# Design review: an antibody Fv against a Sphingomonas Rap1a domain

The target is a Rap1a immunity protein domain-containing protein from Sphingomonas.

Target sequence: MGAVVLTGGALLDDCRAKGSRRERCEAYVHGVIDATTTLAQSAGGNLLCIPTSATMDQIVGSVAGFIASAPAERHMTASSLSIYALQRAYPCPE

Starting Fv, numbered sequentially along its heavy (HC) and light (LC) chains: VH: EVQLQQSGPELVKPGASVKVSCKASGYKFTFHAMYWVKQSHGKSLEWIGYIYSFISLISYNQKFKGKATLTVDKSSSTAFMHLNSLTSEDSAVYYCARHTNKKTSGMDYWGQGTSVTVSS VL: DIVLTQSPASLAVSLGQRATISCKASQSVTDSLGKYLNWYQQKPGQPPKLLIYAASNRDSAIPARFSGSGSGTDFTLNIHPVQEEDAATYYCQQDLYTPWTFGGGTKLEIK

The predicted pose of the binder on its target:
């Protein structure tokens, strides 16, 4: 089976749901954060600077809020939209 | 320190295409989204779209979808905007601008602008 | 699309006095993460320059005489005391809902 890349719209639906779908959203976003951190460090920098005090609800809220505000972009990959949303919410100082 | 240097003015005929370049220096090029903005004479600014090359994310204002194509060359830290099928409505100054590194941001550094004039 | 309506379209202010520029959005540009309203200054022949981001935060090296305020749909840029170099056109811009949009501009003259 070919893997279908998760869309921003599908992620948004999970993030708005309760129970196992919400848990799926949280795991996805956590995985995106970890992968992004690794890739940015291999490229010699940091892209996301999420404070240790940030809760998963806050982090998911920034991702879901961005995707909700950009309906024309919901067909794009959930990973790219998540990264962009997180960078806007949790940028690193230069 | 941060600089965005755009290509020079273009005078072109209707139906032609133009490619505007924006060479960035002084920051990690792929770590910031690059925005493109149109300013027609006597009119306000219009957001065209952005390209965020680290994550290969490209987003367009629907008004410019099909008109503008955004690309980058990471090795030269250069962003490009291609405008096709030019008409007099496309005559404007076009800016590239960098996404800030501040929360809930704006565009903190701008190129000098590229004048595109479509002669009838 | 969110329409940003600036008022006035132009104003003339004496040196040292206060300039007040309004920006009204057709719907709220504020959410739980922040306020998505930016202000730019543009002088003739130059690109726009970021003054204020997130409604009230000055960008680097922007003098304290520039201040921004507001939330929801109503935002204000204040310049006090106005100096000669402040003659320019000022634009508000929202970046919450795509497509991101700009106000029509307010031209400030020093009389």
């Amino acid at each position: 089976m070919g893997a279908v890349v998760l869309t921003g719209g599908a992620l948004l639906d999970d993030c708005r749901a309760k129970g196992s779908r919400r848990e799926r959203c949280e795991a996805y976003v956590h995985g995106v954060i970890d992968a992004t951190t690794t890739l940015a460090q291999s490229a010699g920098g940091n892209l996301l600077c999420i404070p240790t005090s940030a809760t998963m609800d806050q982090i998911v809220g920034s991702v879901a809020g961005f995707i909700a505000s950009a309906p024309a972009e919901r067909h794009m990959t959930a990973s790219s939209l998540s990264i962009y949303a997180l960078q806007r919410a949790y940028p690193c100082p230069e | 320190e941060v600089q965005l240097q755009q290509s020079g003015p273009e005078l072109v005929k209707p139906g032609a295409s133009v490619k505007v370049s924006c060479k960035a220096s002084g920051y990690k090029f792929t770590f910031h989204a690059m925005y493109w903005v149109k300013q027609s004479h006597g009119k306000s600014l219009e957001w065209i779209g952005y390209i965020y090359s680290f994550i290969s994310l490209i987003s367009y204002n629907q008004k410019f979808k099909g008109k503008a194509t955004l690309t980058v060359d990471k090795s030269s830290s250069t962003a490009f905007m291609h405008l096709n099928s030019l008409t007099s409505e496309d005559s404007a100054v076009y800016y590239c601008a960098r996404h800030t590194n501040k929360k809930t941001s704006g565009m903190d550094y701008w190129g000098q602008g590229t004048s595109v004039t479509v002669s009838s | 699309d969110i329409v940003l309506t600036q008022s006035p379209a132009s104003l003339a202010v004496s040196l040292g006095q206060r300039a007040t520029i309004s920006c009204k959005a057709s719907q709220s540009v504020t959410d739980s993460l922040g306020k998505y309203l930016n202000w730019y200054q543009q002088k003739p022949g130059q690109p726009p320059k970021l003054l204020i981001y997130a409604a009230s935060n000055r960008d680097s090296a922007i003098p304290a005489r520039f201040s921004g305020s507001g939330s929801g749909t109503d935002f204000t840029l204040n310049i006090h005391p106005v100096q000669e170099e402040d003659a320019a056109t000022y634009y508000c811009q929202q970046d919450l809902y795509t497509p991101w949009t700009f106000g029509g501009g307010t031209k400030l003259e020093i009389k």

All structures and outcomes here are computed predictions, not measurements, and may not reflect real binding.

## HC F31L and HC L57H

In this binder, HC F31L with HC L57H is predicted to reduce binding sharply. In the starting design, HC Phe31 lies against target Ala40, Ala43, Gly45, Asn46 and Leu47, while HC Leu57 meets target Ser80 and Tyr84. The variant cannot be placed reliably, so weaker packing at either patch is only an inference.

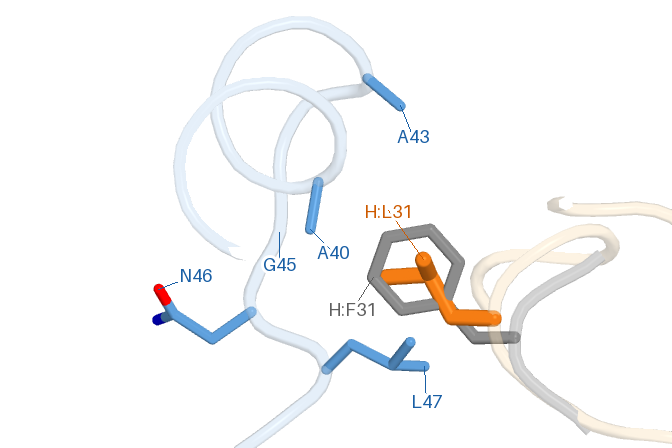
HC F31L beside target Ala40, Ala43, Gly45, Asn46 and Leu47, with the old side chain gray, the new one orange and the target blue. Here and below, any dashes link polar atoms that lie close in one sampled model; the text follows the consensus of the predictions, so the two can differ.

## HC F31L and HC K103W

Relative to the starting design, HC F31L with HC K103W is expected to bind far worse. The HC Phe31 ring is removed again, and a bulky indole replaces a lysine resting on target Ala89 and Pro91. No dependable complex emerges to separate their effects.

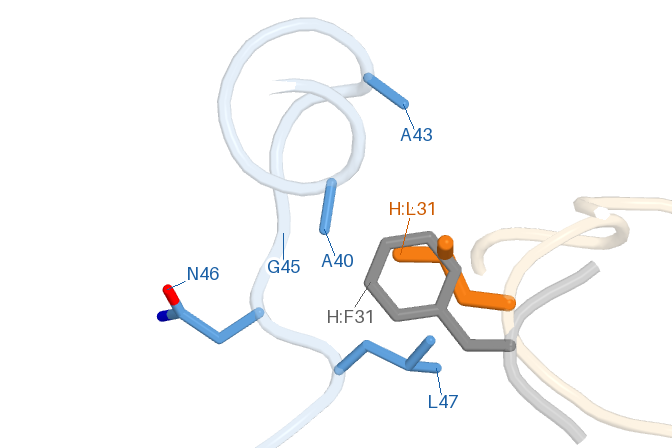
HC F31L with target Ala40, Ala43 and Gly45 to Leu47.

## HC Y50H and HC S59H

The prediction for HC Y50H with HC S59H is that binding is far down. HC Tyr50 originally packs against target Tyr84, and HC Ser59 hydrogen-bonds to target Glu73. Histidine may fit one or both sites poorly, but its contacts are too uncertain to read.

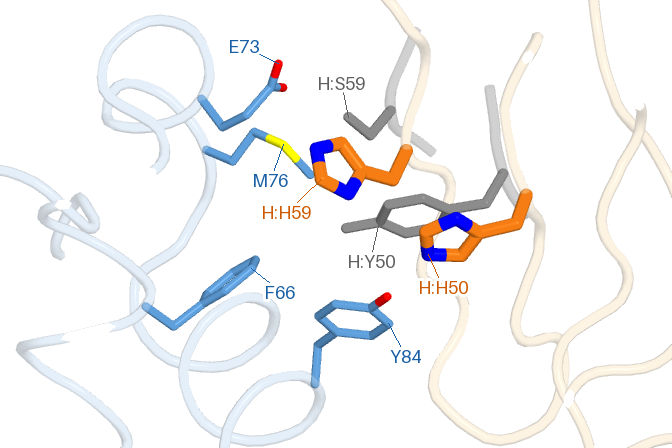
HC Y50H and S59H near target Phe66, Glu73, Met76 and Tyr84.

## HC I58N and HC K102I

In this binder, HC I58N with HC K102I reduces predicted binding. Before and after, HC position 58 only grazes target Met76, and HC position 102 target Pro91. LC Trp100 loses its packing against target Tyr84, which suggests an indirect effect that the local contacts do not explain.

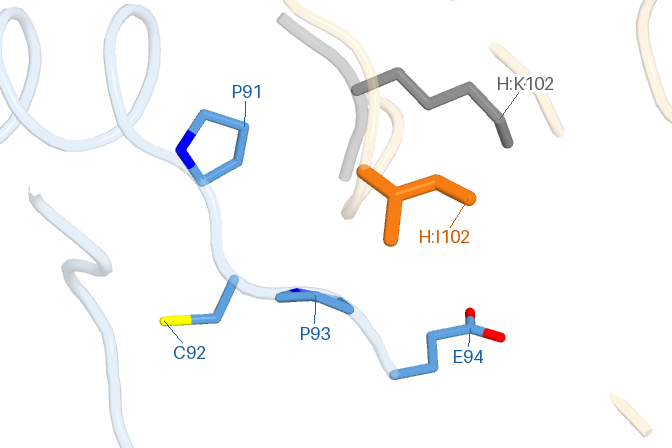
HC K102I beside target Pro91, Cys92, Pro93 and Glu94.

## HC H99E

Relative to the starting design, HC H99E is predicted to bind far better. The histidine hydrogen-bonds to target Gln87 and leans on Arg88. Glutamate instead packs against and hydrogen-bonds to target Tyr84, and forms a salt bridge with Arg88. A carboxylate plausibly suits this spot between a tyrosine hydroxyl and a positive charge.

Elsewhere, HC Ala33 reaches target Tyr84 and HC Asn101 bonds to the backbone of target Cys92, while HC His32 releases target Glu94. The substitution is carried forward.

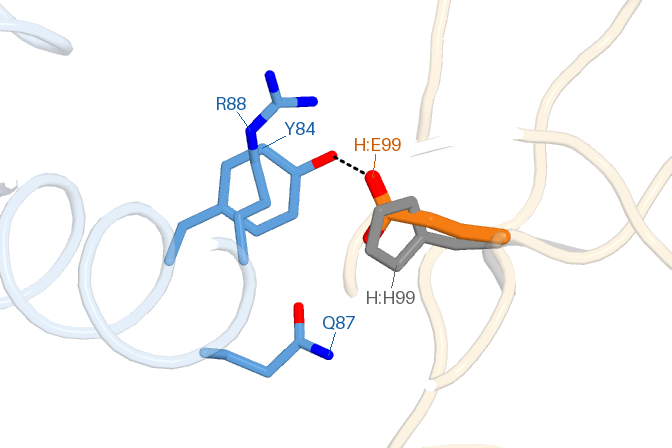
HC H99E with target Tyr84, Gln87 and Arg88.

## HC E99W

For HC E99W, modelled binding is far down. Tryptophan covers target Tyr84, Gln87 and Arg88 but gives up the glutamate's hydrogen bond and salt bridge. Neighbors gain bonds to target Gln87 while losing packing on Leu47, Leu81 and Tyr84. Bulk appears a poor replacement for polar pairing, and HC Glu99 stays.

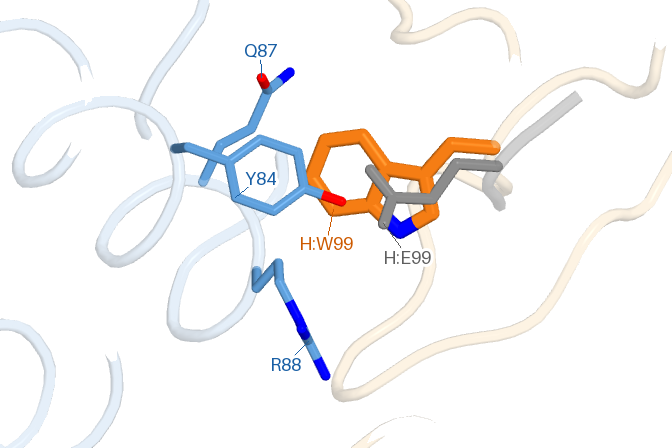
HC E99W with target Tyr84, Gln87 and Arg88.

## LC D95S

In this binder, LC D95S leaves predicted binding about the same. Both residues hydrogen-bond to target Arg88 through their backbone, which may explain the tolerance. HC Glu99 loses its salt bridge to that arginine, suggesting that the bridge is dispensable. LC Asp95 is retained.

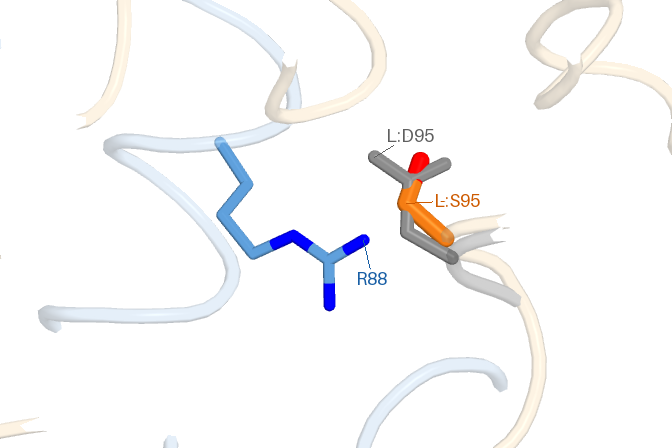
LC D95S beside target Arg88.

## HC H32K and HC L57M

Relative to the best design so far, HC H32K with HC L57M is expected to bind better. HC His32 has no stable partner, and lysine only brushes target Gln87 and Pro91. Methionine keeps the leucine's contacts with target Ser80 and Tyr84 and trades Leu81 for Met76, perhaps through its longer, flexible reach.

HC Tyr52 and HC Glu99 also engage target Gln87, although the HC Glu99 salt bridge and the bond from HC Asn101 to target Cys92 disappear. Neither substitution can be credited alone, and both are carried forward.

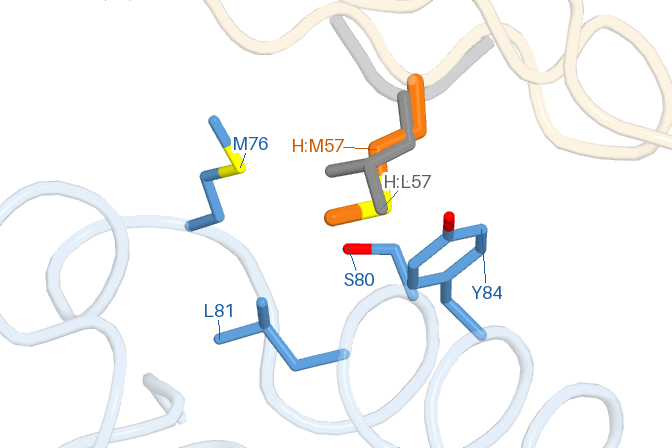
HC L57M among target Met76, Ser80, Leu81 and Tyr84.

## HC F31M

The prediction for HC F31M is that binding is down. Methionine still reaches target Ala40, Gly45 and Leu47 but misses Ala43 and Asn46, and HC Ala33 leaves target Tyr84. A flat ring seems to cover this junction of helix and loop better than a thin chain does.

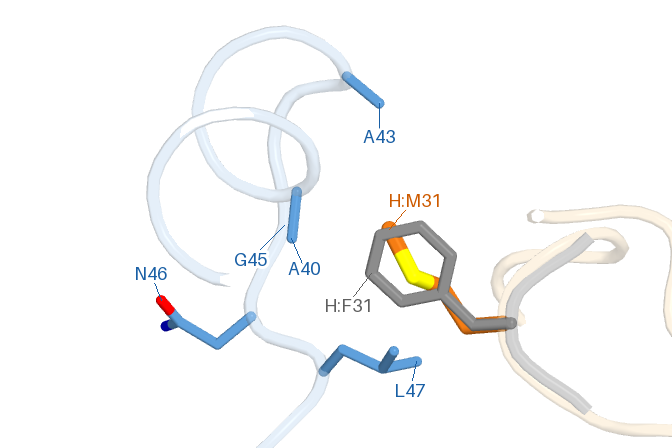
HC F31M against target Ala40, Ala43 and Gly45 to Leu47.

## HC S105D and LC T98V

In this binder, HC S105D with LC T98V is predicted to reduce binding. HC Ser105 hydrogen-bonds to target Arg88, whereas aspartate forms a salt bridge there and bonds to target Tyr84. HC Glu99 and HC Ala33 both lose that tyrosine, so the two carboxylates may be competing. At LC position 98, a backbone hydrogen bond with target Ser69 gives way to packing on Ala70. Either change could be responsible.

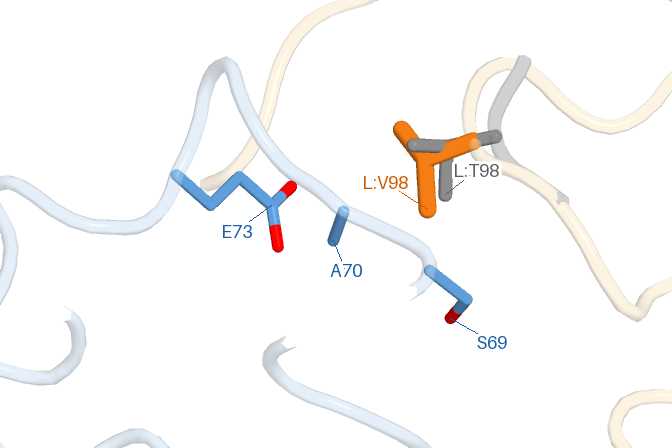
LC T98V near target Ser69, Ala70 and Glu73.

## HC I55W and HC K103D

Relative to the best design so far, HC I55W with HC K103D is expected to bind far worse. HC Ile55 sits against target Ser80 and Ile83, and HC Lys103 against target Ala89. Crowding by tryptophan and the charge reversal are both plausible causes, but there is no trustworthy bound arrangement to check.

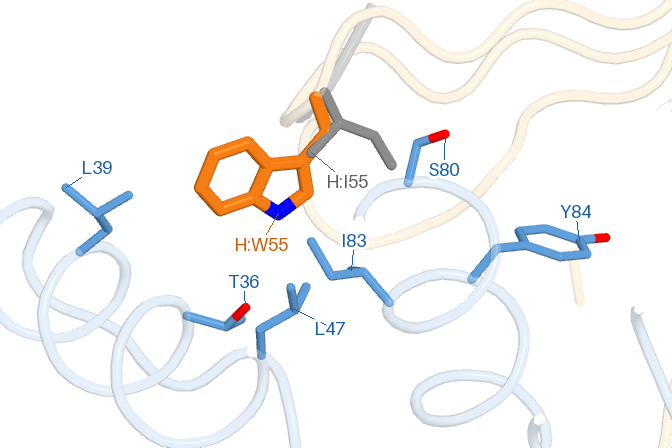
HC I55W among target Leu39, Leu47, Ser80, Ile83 and Tyr84.

## HC F54L and LC L33A

For HC F54L with LC L33A, computed binding is sharply down. HC Phe54 spans target Leu39, Ala40 and Leu47, of which leucine keeps only Leu47. LC Ala33 scarcely reaches target Ser62, where leucine makes contact. HC Phe31 also loses target Ala43, and HC Asp108 comes near the like-charged target Glu94. Reduced packing from the smaller side chains is a likely cause.

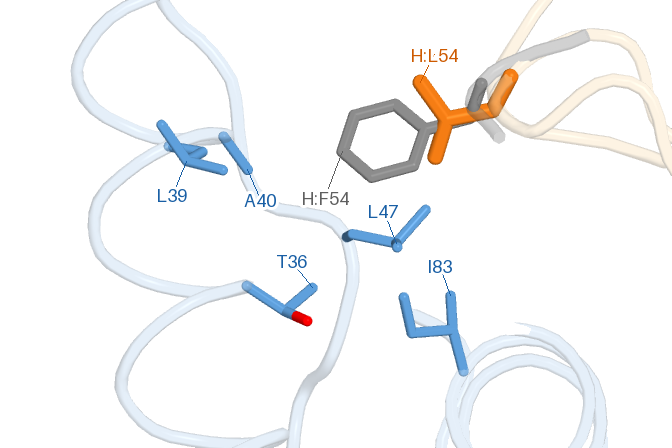
HC F54L near target Thr36, Leu39, Ala40, Leu47 and Ile83.

## HC K102M and HC K103L

In this binder, HC K102M with HC K103L greatly reduces predicted binding. HC position 102 stays at the fringe of target Arg88 and Pro91, HC position 103 loosens from target Ala89, and HC Ala33 loses target Tyr84. These modest changes hardly explain so large a drop. The lysines may supply helpful positive charge near the target's acidic C-terminus.

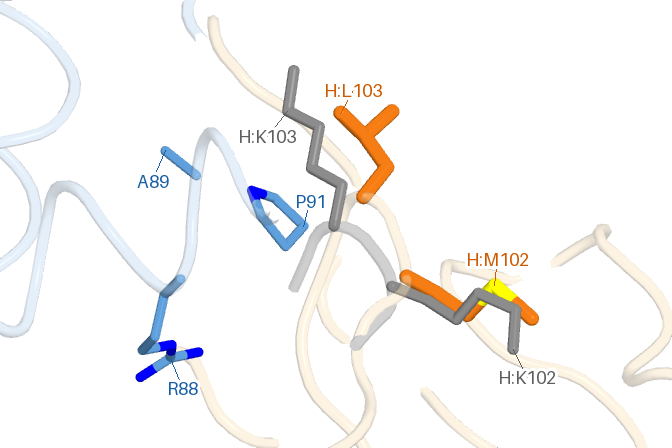
HC K102M and K103L beside target Arg88, Ala89 and Pro91.

## HC F31L and HC S105D

Relative to the best design so far, HC F31L with HC S105D is predicted to bind far worse. Leucine retains only target Leu47 from the phenylalanine's broad patch. HC Asp105 again pairs with target Arg88 and Tyr84, while HC Glu99 and HC Ala33 lose the tyrosine. Both substitutions may contribute.

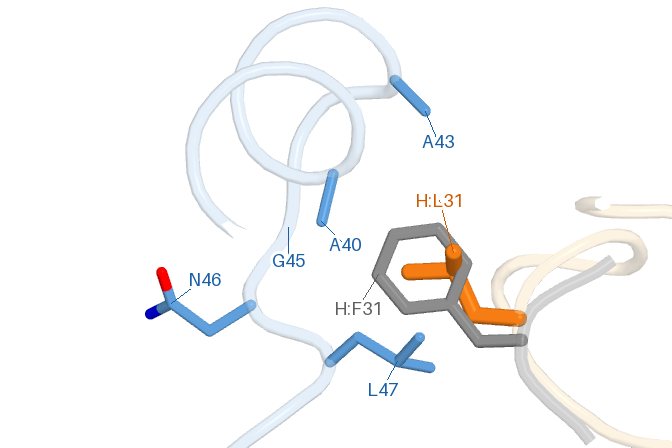
HC F31L facing target Ala40, Ala43 and Gly45 to Leu47.

## HC Y50L and HC Y52H

The prediction for HC Y50L with HC Y52H is that binding is up. HC Leu50 preserves the packing on target Tyr84, so a ring seems unnecessary there. HC His52 exchanges the tyrosine's packing on target Leu47, Tyr84 and Gln87 for a hydrogen bond to Gln87.

Target Gln87 also gains a bond to the HC Phe31 backbone and loses the one to HC Glu99. Target Tyr84 gains HC Ile55 and loses HC Ala33, and HC Lys103 settles on target Pro91. The smaller pair may let the loops seat better, though neither is tested alone. Both are kept.

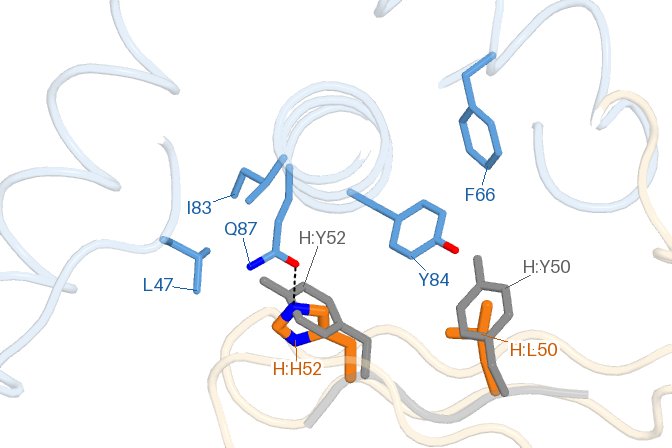
HC Y50L and Y52H among target Leu47, Phe66, Ile83, Tyr84 and Gln87.

## The resulting design

The best design overall carries HC H32K, Y50L, Y52H, L57M and H99E, with the LC unchanged. It is predicted to bind far better than the start, through a confidently modelled interface.

Final sequences: VH: EVQLQQSGPELVKPGASVKVSCKASGYKFTFKAMYWVKQSHGKSLEWIGLIHSFISMISYNQKFKGKATLTVDKSSSTAFMHLNSLTSEDSAVYYCARETNKKTSGMDYWGQGTSVTVSS VL: DIVLTQSPASLAVSLGQRATISCKASQSVTDSLGKYLNWYQQKPGQPPKLLIYAASNRDSAIPARFSGSGSGTDFTLNIHPVQEEDAATYYCQQDLYTPWTFGGGTKLEIK

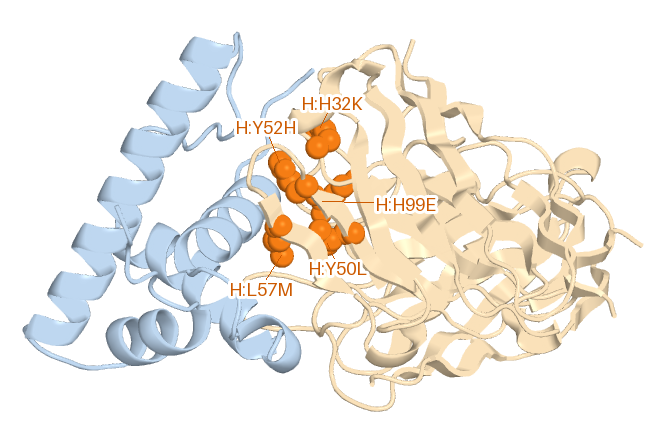
The whole final complex, with the target pale blue, the binder pale orange and the substituted side chains as orange spheres.

## What this target wants

The predictions favor phenylalanine at HC positions 31 and 54, covering the target patch around Leu39, Ala40 and Leu47. Beside it, they favor medium-sized hydrophobic side chains, with HC Leu50, Ile55 and Met57 gathered around target Tyr84.

The clearest polar preference is glutamate at HC position 99, whose bond to target Tyr84 outlasts its salt bridge. HC Tyr35 and HC Ser105 bond to the same tyrosine, and HC His52 to target Gln87. The best model also pairs HC Ser59 and LC Thr98 with target Glu73 and HC Arg98 with target Glu94, and keeps lysine at HC positions 102 and 103.

The predictions argue directly against methionine at HC position 31 and tryptophan at HC position 99. On the weaker evidence of paired substitutions, they also discourage leucine in place of either phenylalanine, histidine at HC positions 50, 57 and 59, bulk at HC position 55, removal of those lysines, and a second carboxylate at HC position 105.